Engineer: The target is a DUF3805 domain-containing protein from a Planctomycetaceae bacterium. The site combines a helix near its C-terminus with the N-terminal region and nearby strands and loops.

Target: MPQTFEHAELKFLYPENWKIIEQQNDSAICQSVTLQNEGTILWSVYRYDGQMDTEELIGQAVRAIHTEYEDHEETANYQINVGDEELVGIRMFFNYLDFILCMTAVTIFKNDATYMFVIQAESREYDENEIIFQALATSLLNNA

Starting nanobody: EVQLVESGGGLVQAGGSLRLSCVASGIGASLDFMAWYRQPPGNERDWVATIAEGFIQYADSVKGRFTVSRDNAKNTLYLQMNSLEPEDTATYYCWDVYEQIWGQGTLVTVSS

The two are predicted to dock like this:
């Protein structure tokens, strides 16, 4: 049975064996939640009232990676599709110890709110789970 | 416990058609977000199609030939395969994305 996250304006289904590890509910600026699977996945969504500067939001995610990880990476345009809607942003690959990690940050404006999804995982686990990331975003945006 | 059972596979001539079924059963069974995959002999599983509320997507290799649909009253997911080619030979699986479970698979063999 998938679980339902529902608090304030965020509502979506997620896998039973994933855990909520961080949540921000009362910020005047944004609401957020971060999920972790049993492997290396960190999946986060941020909701901001109104239309935000998406380059700045994606830039914040990039700077957080550069602050935490030293090694150099490939950065590319990235997109995922949810129905007829396209979420656009960036994908980075970077090294940590003996692992190649993948981070993606994508945004969409819907119903007078800006959403940013930030996903980080070991690169092969990322590739194996792209469809579930799409499912989480679909569930959230259908309730938005 | 949710279970998925595929059926409808078999031997078919190139250019032919088959319809696969995936029946979901058990407490909490639903077809909210489903996918079809296939595993050609000796290869990894490849994504074929996804169906969810409000959208359907297909791999480029099957667009125009395959159609996914569902019947929520019967808890059944379908894959209609037309204009089959030998390269479509594979074991076909349905996948429940939220439950993270696979069906047992059904073998499709397309002969030239």
């Amino acid at each position: 049975m998938p679980q339902t996250f529902e608090h304030a304006e965020l509502k979506f289904l997620y896998p039973e064996n994933w855990k909520i590890i961080e949540q921000q509910n009362d910020s005047a600026i944004c609401q957020s939640v971060t999920l972790q699977n049993e492997g290396t996945i960190l999946w986060s969504v941020y909701r901001y009232d109104g239309q935000m500067d998406t380059e700045e939001l994606i830039g914040q995610a990039v700077r957080a990676i550069h602050t935490e990880y030293e090694d150099h990476e490939e950065t590319a345009n990235y997109q995922i599709n949810v129905g007829d809607e396209e979420l656009v942003g960036i994908r980075m690959f970077f090294n940590y110890l003996d692992f190649i990690l993948c981070m993606t940050a994508v945004t969409i404006f819907k119903n007078d709110a800006t959403y940013m999804f930030v996903i980080q995982a070991e690169s092969r686990e990322y590739d194996e789970n792209e469809i579930i990331f799409q499912a989480l975003a679909t569930s959230l945006l259908n309730n938005a | 416990e949710v279970q998925l059972v595929e059926s409808g596979g078999g031997l078919v001539q190139a250019g032919g058609s088959l319809r696969l079924s995936c029946v979901a059963s058990g407490i909490g069974a639903s077809l909210d977000f489903m996918a079809w995959y296939r595993q050609p002999p000796g290869n990894e599983r490849d994504w074929v199609a996804t169906i969810a509320e409000g959208f359907i997507q297909y791999a480029d290799s099957v667009k125009g030939r395959f159609t996914v649909s569902r019947d929520n009253a019967k808890n059944t997911l379908y894959l209609q395969m037309n204009s089959l080619e030998p390269e479509d030979t594979a074991t076909y699986y349905c996948w429940d994305v939220y439950e993270q479970i696979w069906g047992q698979g059904t073998l499709v063999t397309v002969s030239s």

Analyst: All structures and binding outcomes here are computer predictions of the interface, not measurements. Numbering is sequential and follows no antibody scheme.

Engineer: What does Y to R at position 98 do? In the binder's CDR3, Y98 rests against target P2, L13 and A135, and hydrogen-bonds to the A135 backbone.

Analyst: It is predicted to be strongly deleterious. No reliable binding arrangement emerges, probably because a charged side chain suits this nonpolar patch badly.

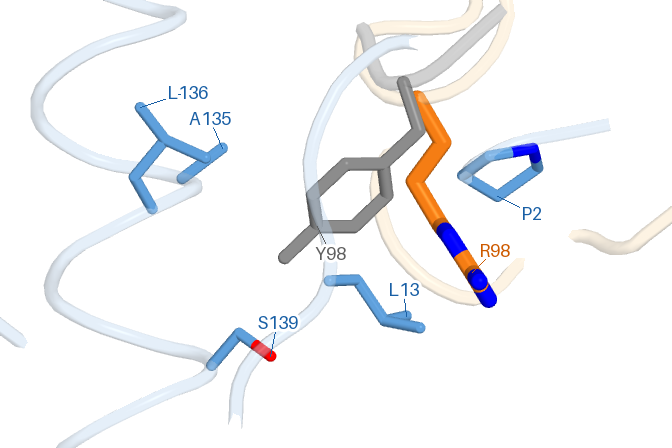
Y to R at position 98, overlaid on the earlier pose near target P2, L13 and A135, with the old side chain gray, the new orange and target residues blue. Only one of the repeated predictions is pictured each time, with dashes for its possible hydrogen bonds; a bond that most other predictions lack is treated as absent in the text.

Engineer: And Y to F at position 98, removing the hydroxyl at that same patch?

Analyst: This mutant is a far better predicted binder and becomes the reference. F98 loses the hydrogen bond but adds target Y14, P15 and L136 to its contacts, while binder F33 gains target L13 and S139. Without the hydroxyl, the ring probably settles more snugly among nonpolar groups.

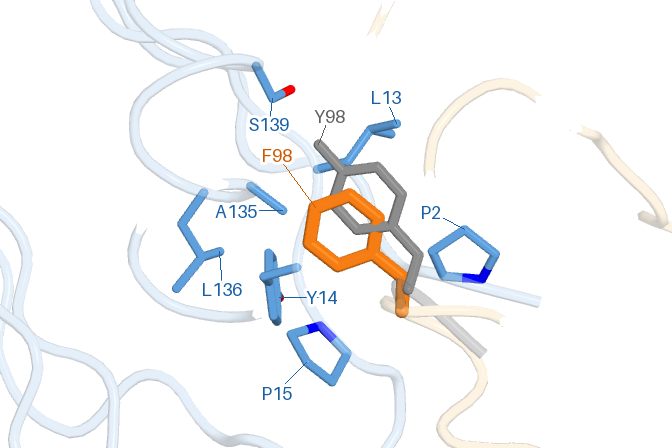
Y to F at position 98, among target P2, L13, Y14, P15, A135 and L136.

Engineer: How about T to V at position 50? This CDR2 threonine only grazes target I131.

Analyst: Predicted binding is much poorer. Valine still only brushes I131, while binder F33 loses target L13 and S139, and binder A52 loses target T138. Extra hydrophobicity at the same size seems to shift the fit without adding packing here.

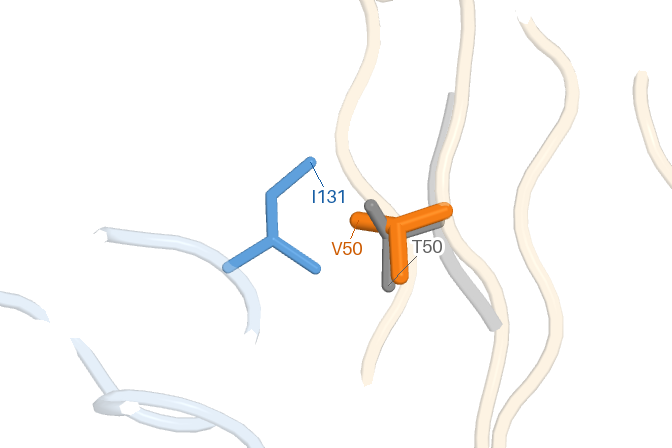
T to V at position 50, beside target I131.

Engineer: Binder I56, also in CDR2, makes no lasting target contact. What about I to T at position 56?

Analyst: The mutation is predicted to be highly deleterious. T56 stays clear of the target too, yet binder F33 and A52 lose the same contacts as in the previous mutant. Isoleucine may support the loop's shape.

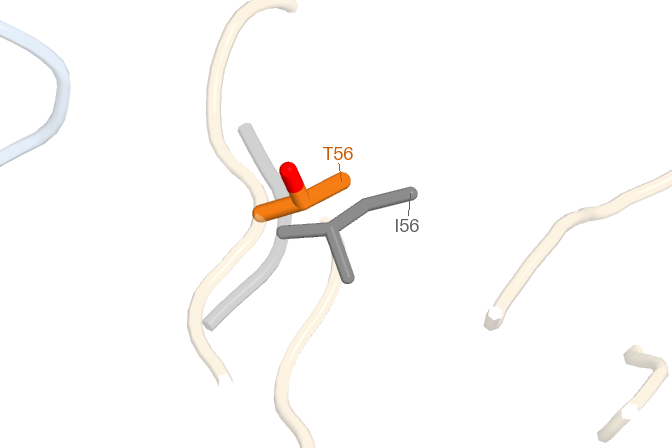
I to T at position 56, with no target residue near enough to draw.

Engineer: In CDR1, take G to A at position 28 with F to S at position 33. G28 skims target M1, and F33 lies against L13, A135, T138 and S139.

Analyst: Together they give a much poorer predicted binder, with no dependable placement on the target. Losing the ring against the helix is a plausible cause, but the glycine mutation may also matter.

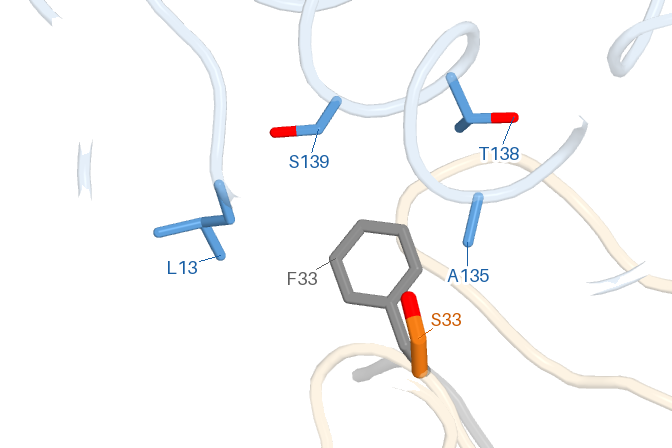
F to S at position 33, near target L13, A135, T138 and S139.

Engineer: What about F to Y at position 33, facing those same residues, plus E to D at position 99? Binder E99 touches target M1, hydrogen-bonds to its backbone and sits near target E16.

Analyst: The pair is predicted to be beneficial, and both join F98 in the reference. Y33 keeps the ring's contacts, and D99 holds M1 without lying close to E16. The shorter acid may ease repulsion, though neither mutation can be credited alone.

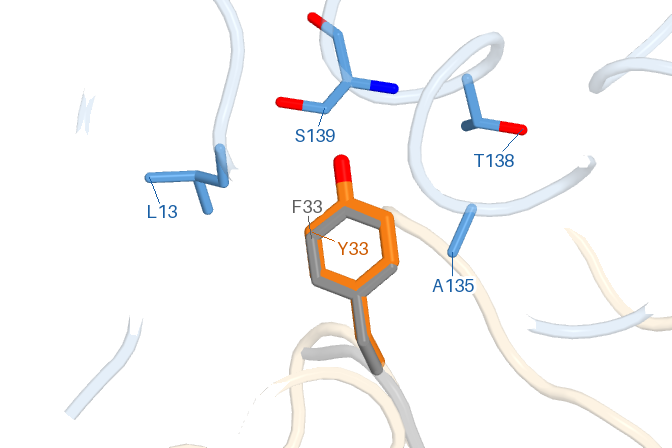
F to Y at position 33, near target L13, A135, T138 and S139.

Engineer: How does F to W at position 98 fare? F98 contacts target P2, L13, Y14, P15, A135 and L136.

Analyst: It is a poorer predicted binder. W98 retains those contacts and adds S139, but binder Y33, E53 and F55 lose target L13, N142 and D84, respectively. The larger ring may nudge the other loops out of place.

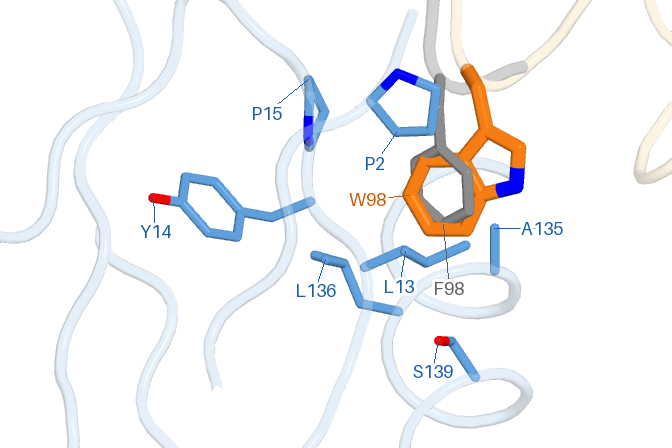
F to W at position 98, with target P2, L13, P15, A135 and S139.

Engineer: In CDR2, E53 leans on target N142. What happens with E to T at position 53?

Analyst: A strongly deleterious effect is predicted. T53 makes a backbone hydrogen bond to N142, but binder A52 and F55 lose target T138 and D84, and binder Q57 loses its bond to the target N81 backbone. The new bond apparently cannot offset a disturbed CDR2.

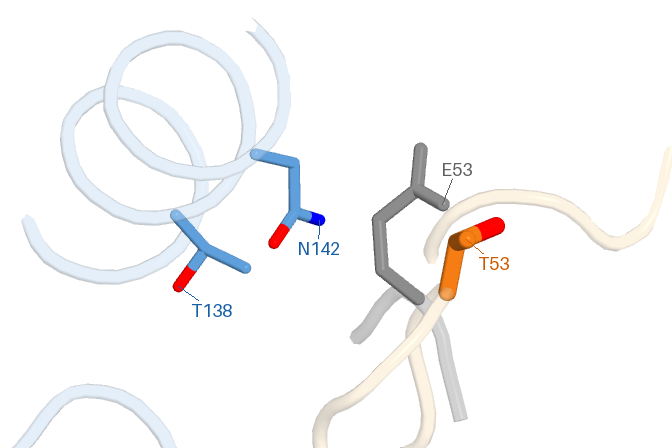
E to T at position 53, beside target T138 and N142.

Engineer: And G in place of the ring that spans target P2, L13 to P15, A135 and L136, meaning F to G at position 98?

Analyst: That mutant is a far poorer predicted binder, without a credible docked arrangement. Glycine presumably leaves the nonpolar patch uncovered and may loosen CDR3.

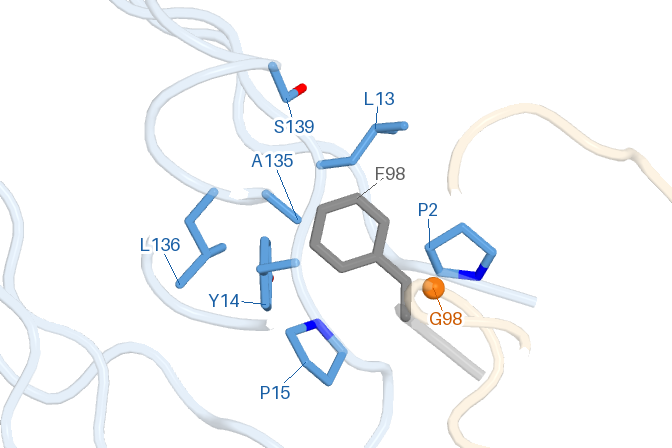
F to G at position 98, overlaid on the earlier pose near target L13, Y14, P15 and L136.

Engineer: Consider Y to F at position 33 with Q to G at position 57. Y33 touches target L13, A135, T138 and S139, while Q57 bonds to the N81 backbone.

Analyst: This combination is predicted to be very deleterious. F33 keeps only A135 and T138, and G57 has no stable contact. Losing the hydroxyl, the glutamine's bond or CDR2 rigidity could each contribute.

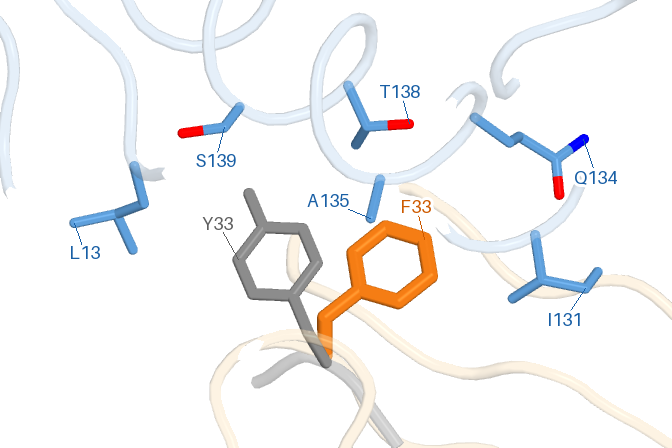
Y to F at position 33, with target L13, A135, T138 and S139.

Engineer: What of E to P at position 53 with V to K at position 97? E53 meets target N142, and V97 in CDR3 covers target I131 and I132.

Analyst: Predicted binding is far poorer, and the complex has no trustworthy geometry. Lysine may force a charge against the isoleucines, or proline may distort CDR2; their effects cannot be separated.

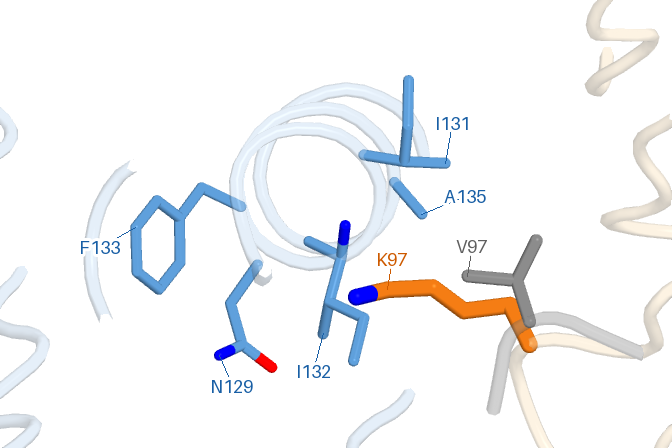
V to K at position 97, overlaid on the earlier pose near target I131 and I132.

Engineer: S30 in CDR1 has no persistent target contact. What does S to E at position 30 do?

Analyst: It is predicted to be about neutral, so the reference keeps serine. E30 also leaves the target alone, probably facing solvent, where charge is easily tolerated.

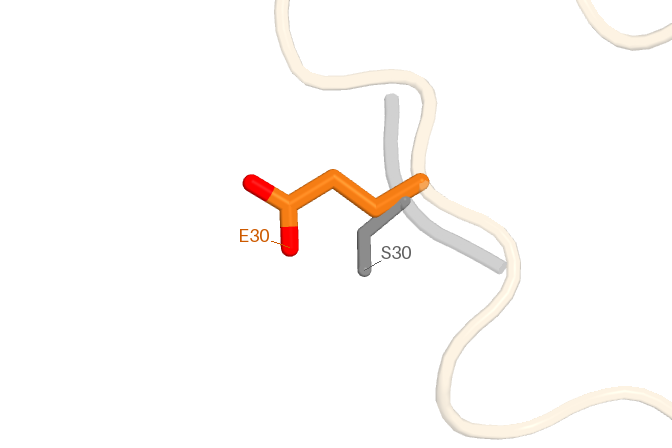
S to E at position 30, with no target residue near enough to draw.

Engineer: And T to F at position 50, where threonine just brushes target I131?

Analyst: This is a better predicted binder and the new reference. F50 lies against target I131, Q134 and A135. Binder F55 trades target D84 for V82 and T138, while binder Q57 loses its N81 bond. The ring likely bridges a gap to the helix that threonine and valine are too short to fill.

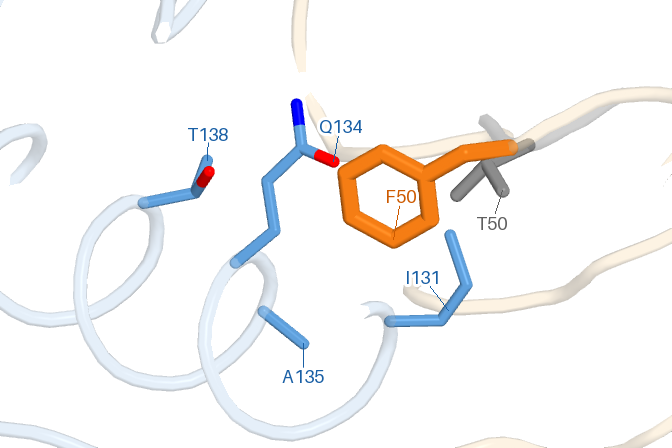
T to F at position 50, with target I131, Q134, A135 and T138.

Engineer: How about Q to K at position 57 with D to L at position 99? Q57 now hydrogen-bonds to target Q134, and D99 to the M1 backbone.

Analyst: The prediction is strongly deleterious. K57 still bonds to Q134, L99 touches target M1 and P2 without the hydrogen bond, and binder F55 loses V82 and T138. The lost bond may matter, as may the added positive charge.

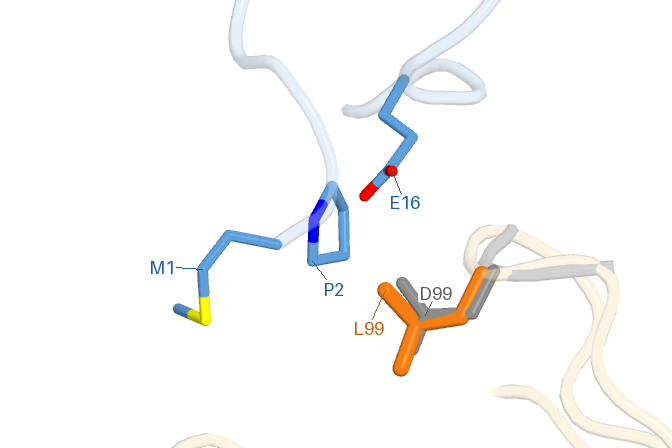
D to L at position 99, near target M1, P2 and E16.

Engineer: What about V to F at position 97 with F to W at position 98? V97 sits on target I131 and I132, and F98 on the patch around L13 and L136.

Analyst: The mutant is a much poorer predicted binder. F97 adds target A135, and W98 forms a backbone-to-backbone bond with target E16. However, binder Y33, F50 and F55 lose target L13, A135 and V82, respectively, and binder E44 and D99 approach the like charges of target E128 and E16. The combined bulk may tilt the nanobody.

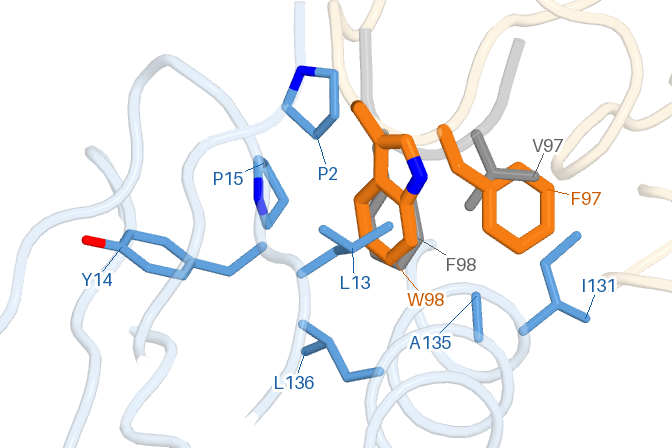
V to F at position 97 and F to W at position 98, with target L13, P15, I131 and A135.

Engineer: Which design comes out best overall?

Analyst: The one carrying Y33, F50, F98 and D99, a far better predicted binder than the start, with a confidently modelled interface.

Its sequence: EVQLVESGGGLVQAGGSLRLSCVASGIGASLDYMAWYRQPPGNERDWVAFIAEGFIQYADSVKGRFTVSRDNAKNTLYLQMNSLEPEDTATYYCWDVFDQIWGQGTLVTVSS

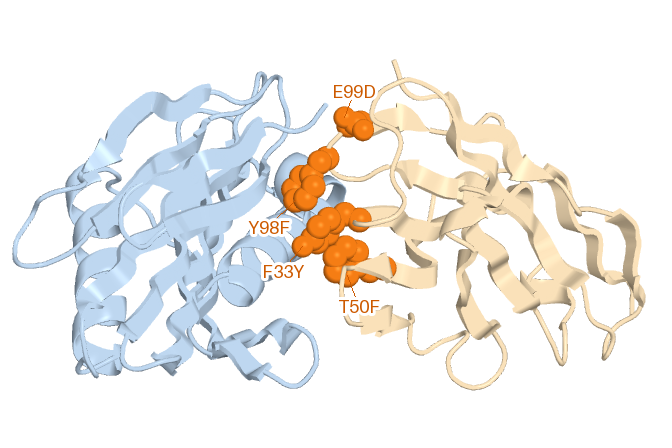
The final complex, with the target pale blue, the binder pale orange and side chains that differ from the start as orange spheres.

Engineer: So what does this target want from a binder?

Analyst: The predictions favor nonpolar side chains of well-matched size. At binder position 98, phenylalanine suits the patch around target L13 and L136 better than tyrosine, tryptophan, arginine or glycine. Aromatic rings at binder positions 33 and 50 cover the helix, binder W47, W95 and V97 gather around target I131, and binder F55 reaches target V82 and G83.

Around that core, the favored design keeps polar E53, Q57 and D99, facing target N142, Q134 and M1, and retains I56 despite its lack of contact. Preferences at positions 33, 57, 97 and 99 are less certain because they rest on paired mutations. The predictions argue against putting charge in the nonpolar core, removing its rings, overfilling CDR3 or bringing acids close to target E16.